# Designing a minibinder against a TerB family tellurite resistance protein

This site asks a binder to satisfy two kinds of chemistry at once. Nonpolar side chains on the target's helices offer a surface to pack against, while the neighboring loops and helix ends present carboxylates and backbone groups that need polar partners. The target is a bacterial TerB family tellurite resistance protein, and the binder is a helical protein of 72 residues. All structures and binding outcomes here are computed, not measured.

Target sequence: MDKFQAIFEILYFMAAVDGDVDPREIDVINTFLDANYGNVNFDAREVAASLMTLTADGMVEELTRAAIAFKNSSTAKDRTTVLDFALQLIAADGRITESERKLFLILGSLWNIDMPSYLASKGL

Starting binder sequence: PSRRVRQVKVKLEAIELAGRKRGLSRAQIVRRQIAQIQEEIAELEEEGNSPEDLASVRQMLVEARAALKAAQ

In silico complex, binder last:
């Protein structure tokens, strides 16, 4: 899986876990990728349409694939940059839902990050 | 605009969308944007590498404070 598609999928699942993803959220994720990594070569709306057909188990499997692909192609700073942005995208009023917390914990397990400590440092 | 300024702008857009999704007031959203801008200014000052980026982000703070006043 391409590194930039992996980042997009991770951020998409964070935004999608508690409901539908607004097209503006897709556009903001694309703007994040462009600002941090430059022009990326995949159709984000087409990827999002494919991801929205997944079952809950399918979403966890795809998140796991994307998280591993990104780990293998990124630095620890890259992963922190993505985590910080994920929080800005979802942590309105300084809170995250239980479902969102579970996704962070999955990422922490796969990336060998003490996710409870990371979230606590952000007041979560 | 520079890459750094674009990175700040996209963070502010994310804060706005997250706040709208959670039903926050405009004032609540702008307060969170101000906090983010202040953090970005602190990082830019510590780096010391780009007075142009710092000036641009400081202008965002001025505009955000004005928006907060209008929303209260």
């Amino acid at each position: 899986m391409d590194k930039f598609q992996a980042i997009f999928e991770i951020l998409y699942f964070m935004a999608a876990v508690d409901g539908d993803v607004d097209p503006r959220e897709i556009d903001v994720i694309n703007t994040f990728l462009d600002a941090n990594y430059g022009n990326v070569n995949f159709d984000a709306r087409e990827v999002a349409a494919s991801l929205m057909t997944l079952t809950a188990d399918g979403m966890v499997e795809e998140l796991t694939r994307a998280a591993i692909a990104f780990k293998n192609s990124s630095t620890a700073k890259d992963r922190t940059t993505v985590l910080d942005f994920a929080l800005q995208l979802i942590a309105a009023d300084g809170r995250i839902t239980e479902s969102e917390r579970k996704l962070f914990l999955i990422l922490g397990s796969l990336w060998n990050i003490d996710m409870p400590s990371y979230l606590a440092s952000k007041g979560l | 605009p520079s890459r750094r300024v674009r990175q700040v702008k996209v963070k502010l857009e994310a804060i706005e969308l997250a706040g709208r999704k959670r039903g926050l007031s405009r004032a609540q959203i702008v307060r969170r944007q101000i906090a983010q801008i202040q953090e970005e200014i602190a990082e830019l000052e510590e780096e010391g590498n780009s007075p142009e980026d710092l000036a641009s982000v400081r202008q965002m703070l001025v505009e955000a404070r004005a928006a907060l006043k209008a929303a209260q």

The binder lays its first helix across the site, with the following loop and second helix reaching the target's Ala92, Asp93 and Gln88. Each design makes one substitution in the working design, meaning the best sequence so far, and is compared with it.

## The face of the first helix

Here the binder substitution Val10→Met is examined. Predicted binding to the target is greatly diminished by it. Valine sits against the target's Val28, Thr31, Phe32 and Phe85, a mostly nonpolar cluster, whereas the methionine design has no reliably modelled pose. Methionine is also hydrophobic, so its extra length is the likelier problem.

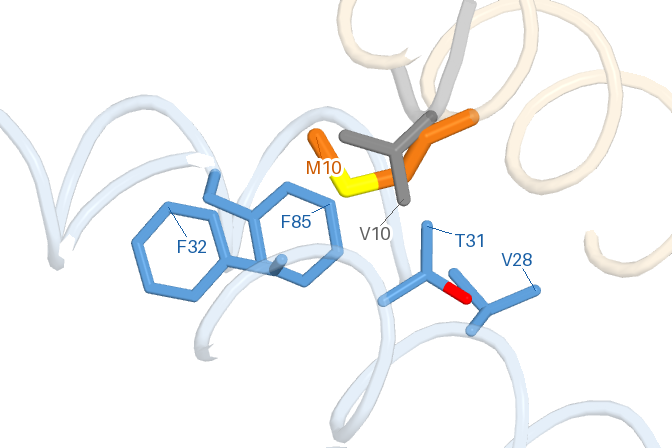
Binder Val10→Met, with the old side chain in gray, the new one in orange, and target Val28, Thr31, Phe32 and Phe85 in blue. Dashes in these pictures mark polar contacts in a single prediction; the text follows the consensus of the predictions, so the two can differ.

With the working design as the baseline, Gln7→Ala sharply lowers predicted affinity. The glutamine packs against target Ala35 and Asn36, hydrogen bonding to the backbone of the first and also to the second. Alanine only grazes Ala35, and binder Ala18 loses contact with target Leu89. The missing amide probably accounts for much of the cost.

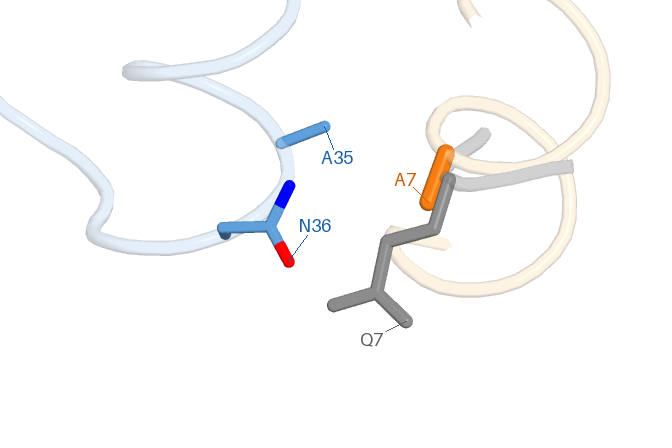
Binder Gln7→Ala beside target Ala35 and Asn36.

Introducing Ala18→Val is expected to lower binding substantially. The alanine's methyl group rests on target Leu89, Ile90 and Ala92, and with valine the complex cannot be modelled with confidence. The helix may lie too close to the target here to admit a branched side chain.

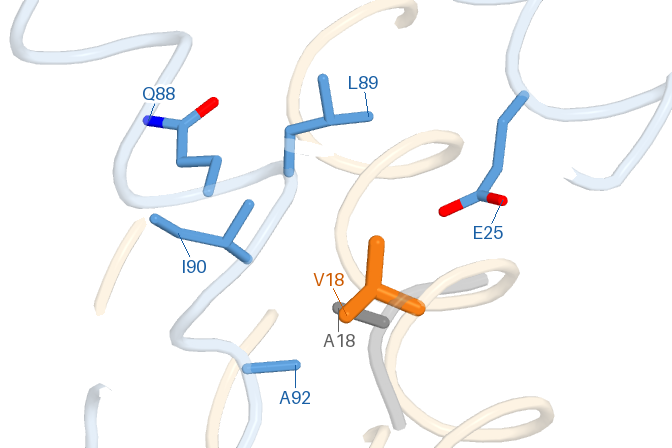
Binder Ala18→Val among target Glu25, Gln88, Leu89, Ile90 and Ala92.

## The target's acidic loop and aromatic cluster

The next design carries Arg22→Lys, and predicted binding is diminished by it. Arginine hydrogen bonds to the backbone of target Ile90 and Arg95 and forms salt bridges with Asp93 and Glu100. Lysine keeps the Asp93 and Arg95 interactions but gives up the other two. In this setting, its single amine seems unable to cover the partners that the broader guanidinium group reaches.

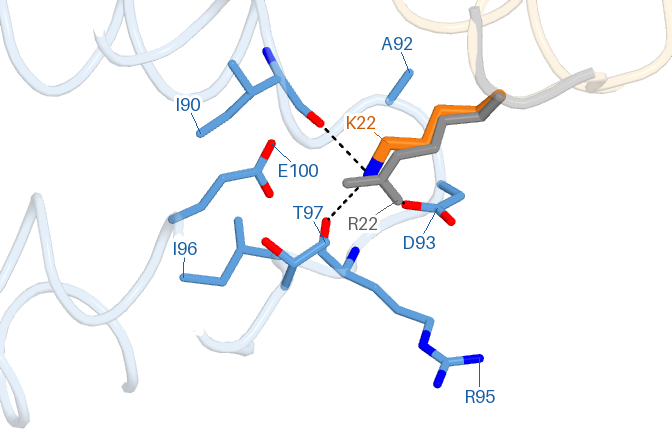
Binder Arg22→Lys with target Ile90, Asp93, Arg95, Glu100 and their neighbors.

Against the working design, Val10→Pro lowers predicted affinity. Proline still meets target Thr31 and Phe32 but no longer Val28 or Phe85. Binder Arg6 trades its salt bridge with target Asp34 for a hydrogen bond to the Ala35 backbone, binder Gln7 loses its hold on Ala35, and binder Glu13 comes to rest on target Val28. Proline lacks the backbone NH used in helical hydrogen bonding, so these changes may reflect a disturbed helix as well as poorer packing.

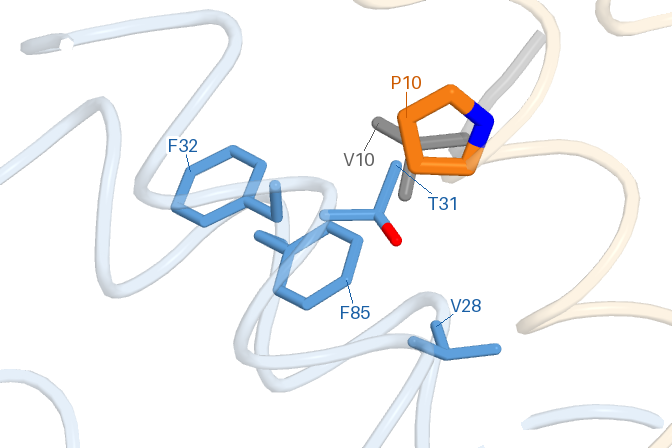
Binder Val10→Pro against target Val28, Thr31, Phe32 and Phe85.

Introducing Val10→Phe should, by prediction, lower binding severely. Valine's fit against the target's Val28, Thr31, Phe32 and Phe85 gives way to a complex with no dependable pose. An aromatic ring might seem a natural partner for two phenylalanines, but both larger replacements fare worse than compact proline, which suggests that space is limited.

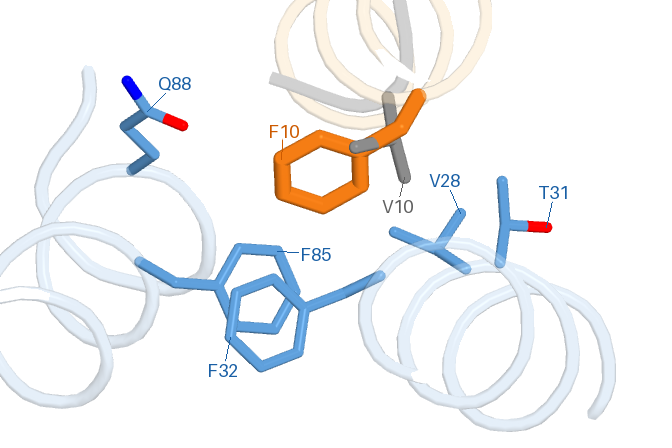
Binder Val10→Phe with target Val28, Thr31, Phe32, Phe85 and Gln88.

## The second helix and the binder's N-terminus

Here Arg32→Leu, on the binder's second helix, is examined. Modelled binding is diminished by it. Arginine packs on target Ala92 and Asp93 and hydrogen bonds to the Asp93 backbone. Leucine retains only the Ala92 contact, although binder Glu13 gains one with target Val28. A purely nonpolar side chain may be a poor match for this polar loop.

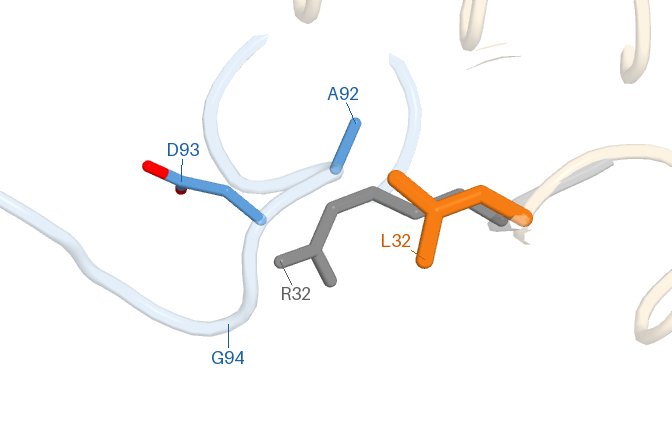
Binder Arg32→Leu next to target Ala92, Asp93 and Gly94.

With the working design as the baseline, Arg3→Ala lowers computed affinity. The arginine only brushes the target from Ala35 to Gly38, and alanine just brushes Ala35. Such faint contacts do not readily explain the loss, though a positive charge near the target's Asp34 could be helping from a distance.

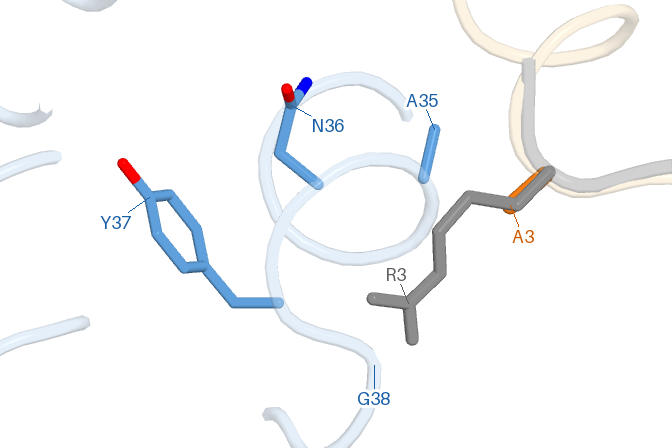
Binder Arg3→Ala near target Ala35, Asn36, Tyr37 and Gly38.

Introducing Gln36→Asp is predicted to lower binding. The binder's glutamine hydrogen bonds to target Gln88, which the shorter aspartate scarcely reaches, and binder Lys11 also stops packing on Gln88. The substitution alters both length and charge, so either could be responsible.

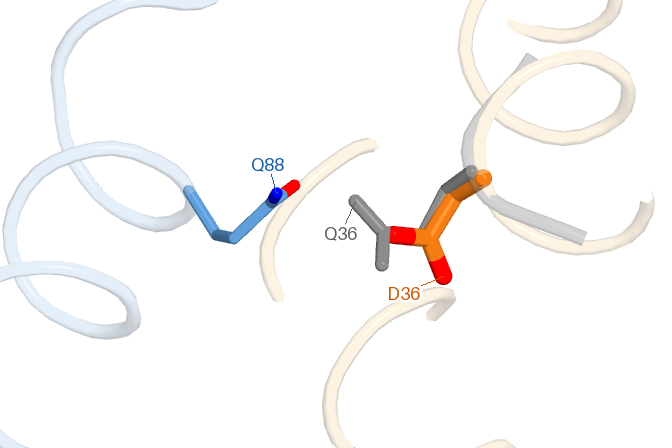
Binder Gln36→Asp opposite target Gln88.

## The middle and start of the first helix

The design with Ala14→Glu comes next. Predicted binding is greatly diminished by it. Alanine nestles against target Phe85, Gln88 and Leu89, while the glutamate design yields no trustworthy placement of the binder. A larger, charged side chain would probably be crowded here and would have to shed water against a largely nonpolar surface.

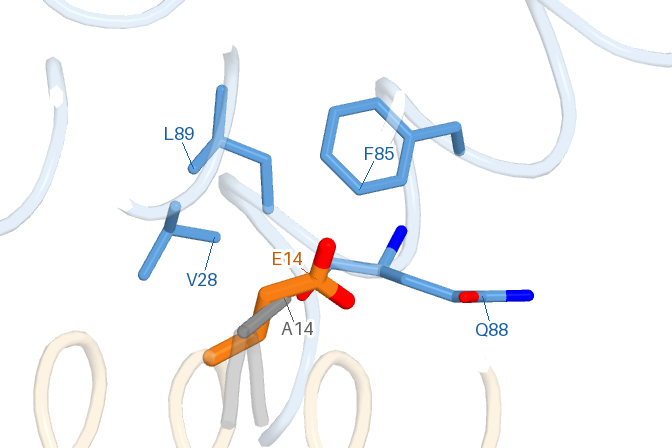
Binder Ala14→Glu among target Val28, Phe85, Gln88 and Leu89.

Relative to the working design, Gln7→Glu steeply lowers predicted affinity. In place of glutamine's hydrogen bonds to target Ala35 and Asn36, there is no convincing bound pose. Glutamate has nearly the same shape, but it adds a negative charge and cannot donate a hydrogen bond to a backbone carbonyl. Together with the alanine result, this points to a need for the amide itself.

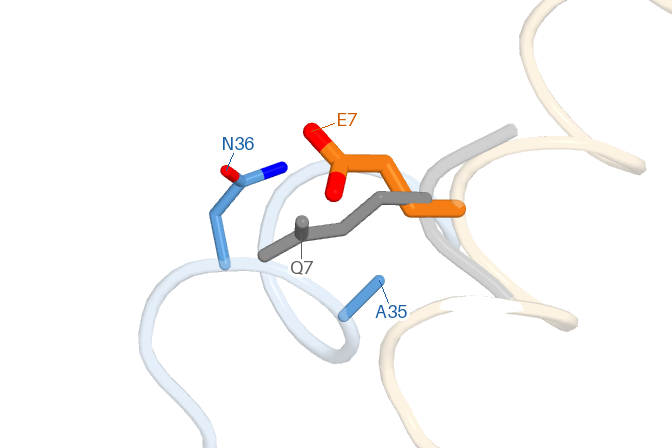
Binder Gln7→Glu beside target Ala35 and Asn36.

## Around the target's Asp93 and Glu100

Introducing Arg32→Glu is expected to raise binding. Glutamate, like arginine, hydrogen bonds to the backbone of target Asp93, but it loses the packing on Ala92 and Asp93 and brings a like charge close to that aspartate. Binder Arg22 also loses its salt bridge to Asp93, and binder Ala18 its contact with target Leu89. These contacts do not explain the gain, although keeping the backbone hydrogen bond may distinguish glutamate from leucine. Glu32 is carried into the working design.

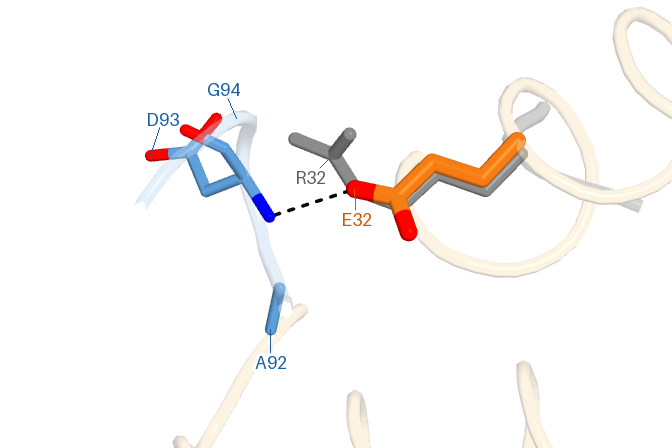
Binder Arg32→Glu next to target Ala92, Asp93 and Gly94.

Here Arg22→Lys is examined again, now alongside Glu32. Predicted binding is enhanced by it. Lysine preserves the arginine's hydrogen bond to the target's Ile90 backbone, its packing on Ala92 and its salt bridge with Glu100, losing only the bond to the Arg95 backbone. Binder Lys21 also regains a hydrogen bond to the backbone of target Asp20.

The earlier lysine design engaged target Asp93 and Arg95 instead, which suggests that Ile90 and Glu100 are the more valuable partners. The same substitution thus has opposite predicted effects depending on the residue at binder position 32. Lys22 joins Glu32 in the working design.

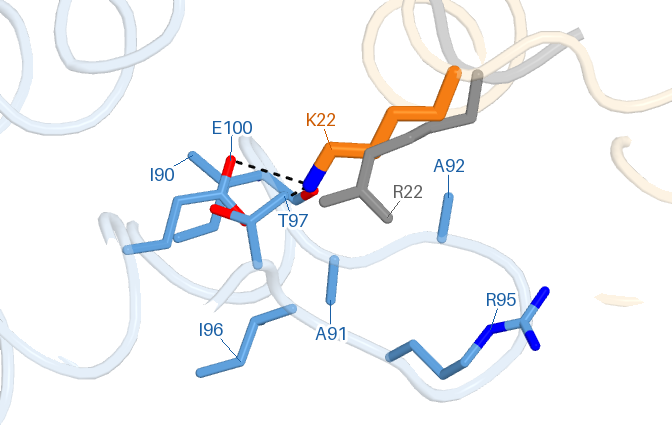
Binder Arg22→Lys with target Ile90, Ala92, Arg95, Glu100 and their neighbors.

## The polar contacts at either end of the first helix

Measured against the updated working design in the model, Lys21→Phe greatly lowers predicted affinity. Lysine hydrogen bonds to the backbone of target Ala15 and Asp20 and forms a salt bridge with Glu25. Phenylalanine can do none of this, and its design has no credible pose. This spot appears to need a positively charged hydrogen bond donor.

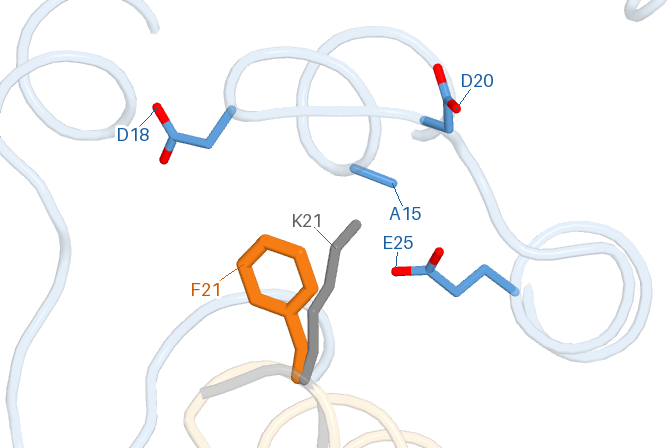
Binder Lys21→Phe, overlaid on the earlier design's pose, with target Ala15, Asp18, Asp20 and Glu25.

Introducing Arg3→Glu is predicted to lower binding by a wide margin. In the current working design, the arginine packs on target Ala35 and hydrogen bonds to the backbone of Ala35 and Asn36. Glutamate makes only glancing contact with Asp34 and Ala35. The end of a helix exposes carbonyl oxygens, so a carboxylate there, close to Asp34, is probably unwelcome.

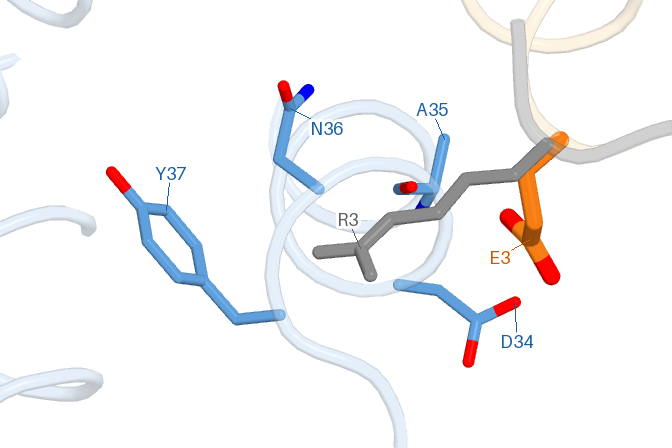
Binder Arg3→Glu near target Asp34, Ala35, Asn36 and Tyr37.

Gln7→Ala is now examined with Glu32 and Lys22 in place. Computed binding is diminished by it, though less steeply than before. Glutamine's hydrogen bonds and packing at target Ala35 and Asn36 again shrink to a light touch on Ala35, and binder Arg6 loses its packing on that residue too. The amide appears to matter in both backgrounds, and Gln7 stays.

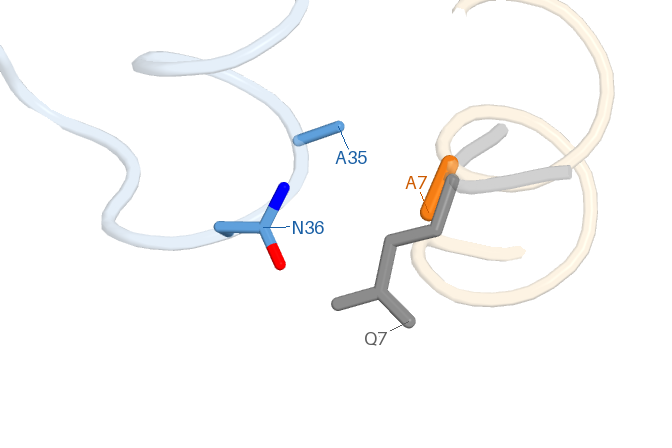
Binder Gln7→Ala beside target Ala35 and Asn36.

## The resulting complex

The best design overall combines Arg32→Glu and Arg22→Lys. It is predicted to bind far better than the starting sequence, and its interface is modelled with confidence.

Final binder sequence: PSRRVRQVKVKLEAIELAGRKKGLSRAQIVREQIAQIQEEIAELEEEGNSPEDLASVRQMLVEARAALKAAQ

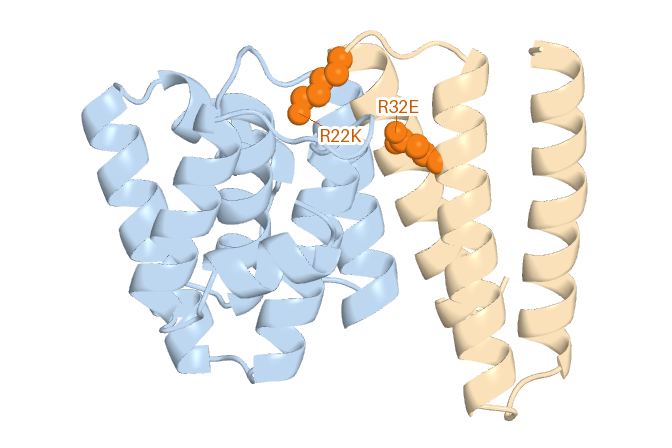
The final complex, with the target in pale blue, the binder in pale orange, and the side chains that differ from the start as orange spheres.

## What the target wants from a binder

The predictions favor compact, nonpolar side chains along the center of the first helix. Binder Val10 fits the target's Val28, Thr31, Phe32 and Phe85, Ala14 lies on Phe85 and Leu89, and Ala18 lies on Ile90. Every larger replacement tried at these positions is heavily penalized, and proline at position 10 is also disfavored. Binder Leu17 and Leu24 add packing, but neither is varied here.

On either side of this center, the predictions favor hydrogen bond donors directed at the target's backbone. Binder Arg3 and Gln7 hold target Ala35 and Asn36, and both alanine and glutamate are to be avoided in their place. At the other end, binder Lys21 pairs with target Glu25 and the Ala15 and Asp20 backbone, where an aromatic ring fares badly. Position 22 does best with a cation that reaches target Glu100 and the Ile90 backbone, with lysine preferred to arginine only when Glu32 is present.

On the second helix, the predictions favor glutamine over aspartate at position 36, facing target Gln88. At position 32 they favor a polar side chain that can bond to the target's Asp93 backbone, with glutamate best despite the neighboring negative charge and leucine to be avoided.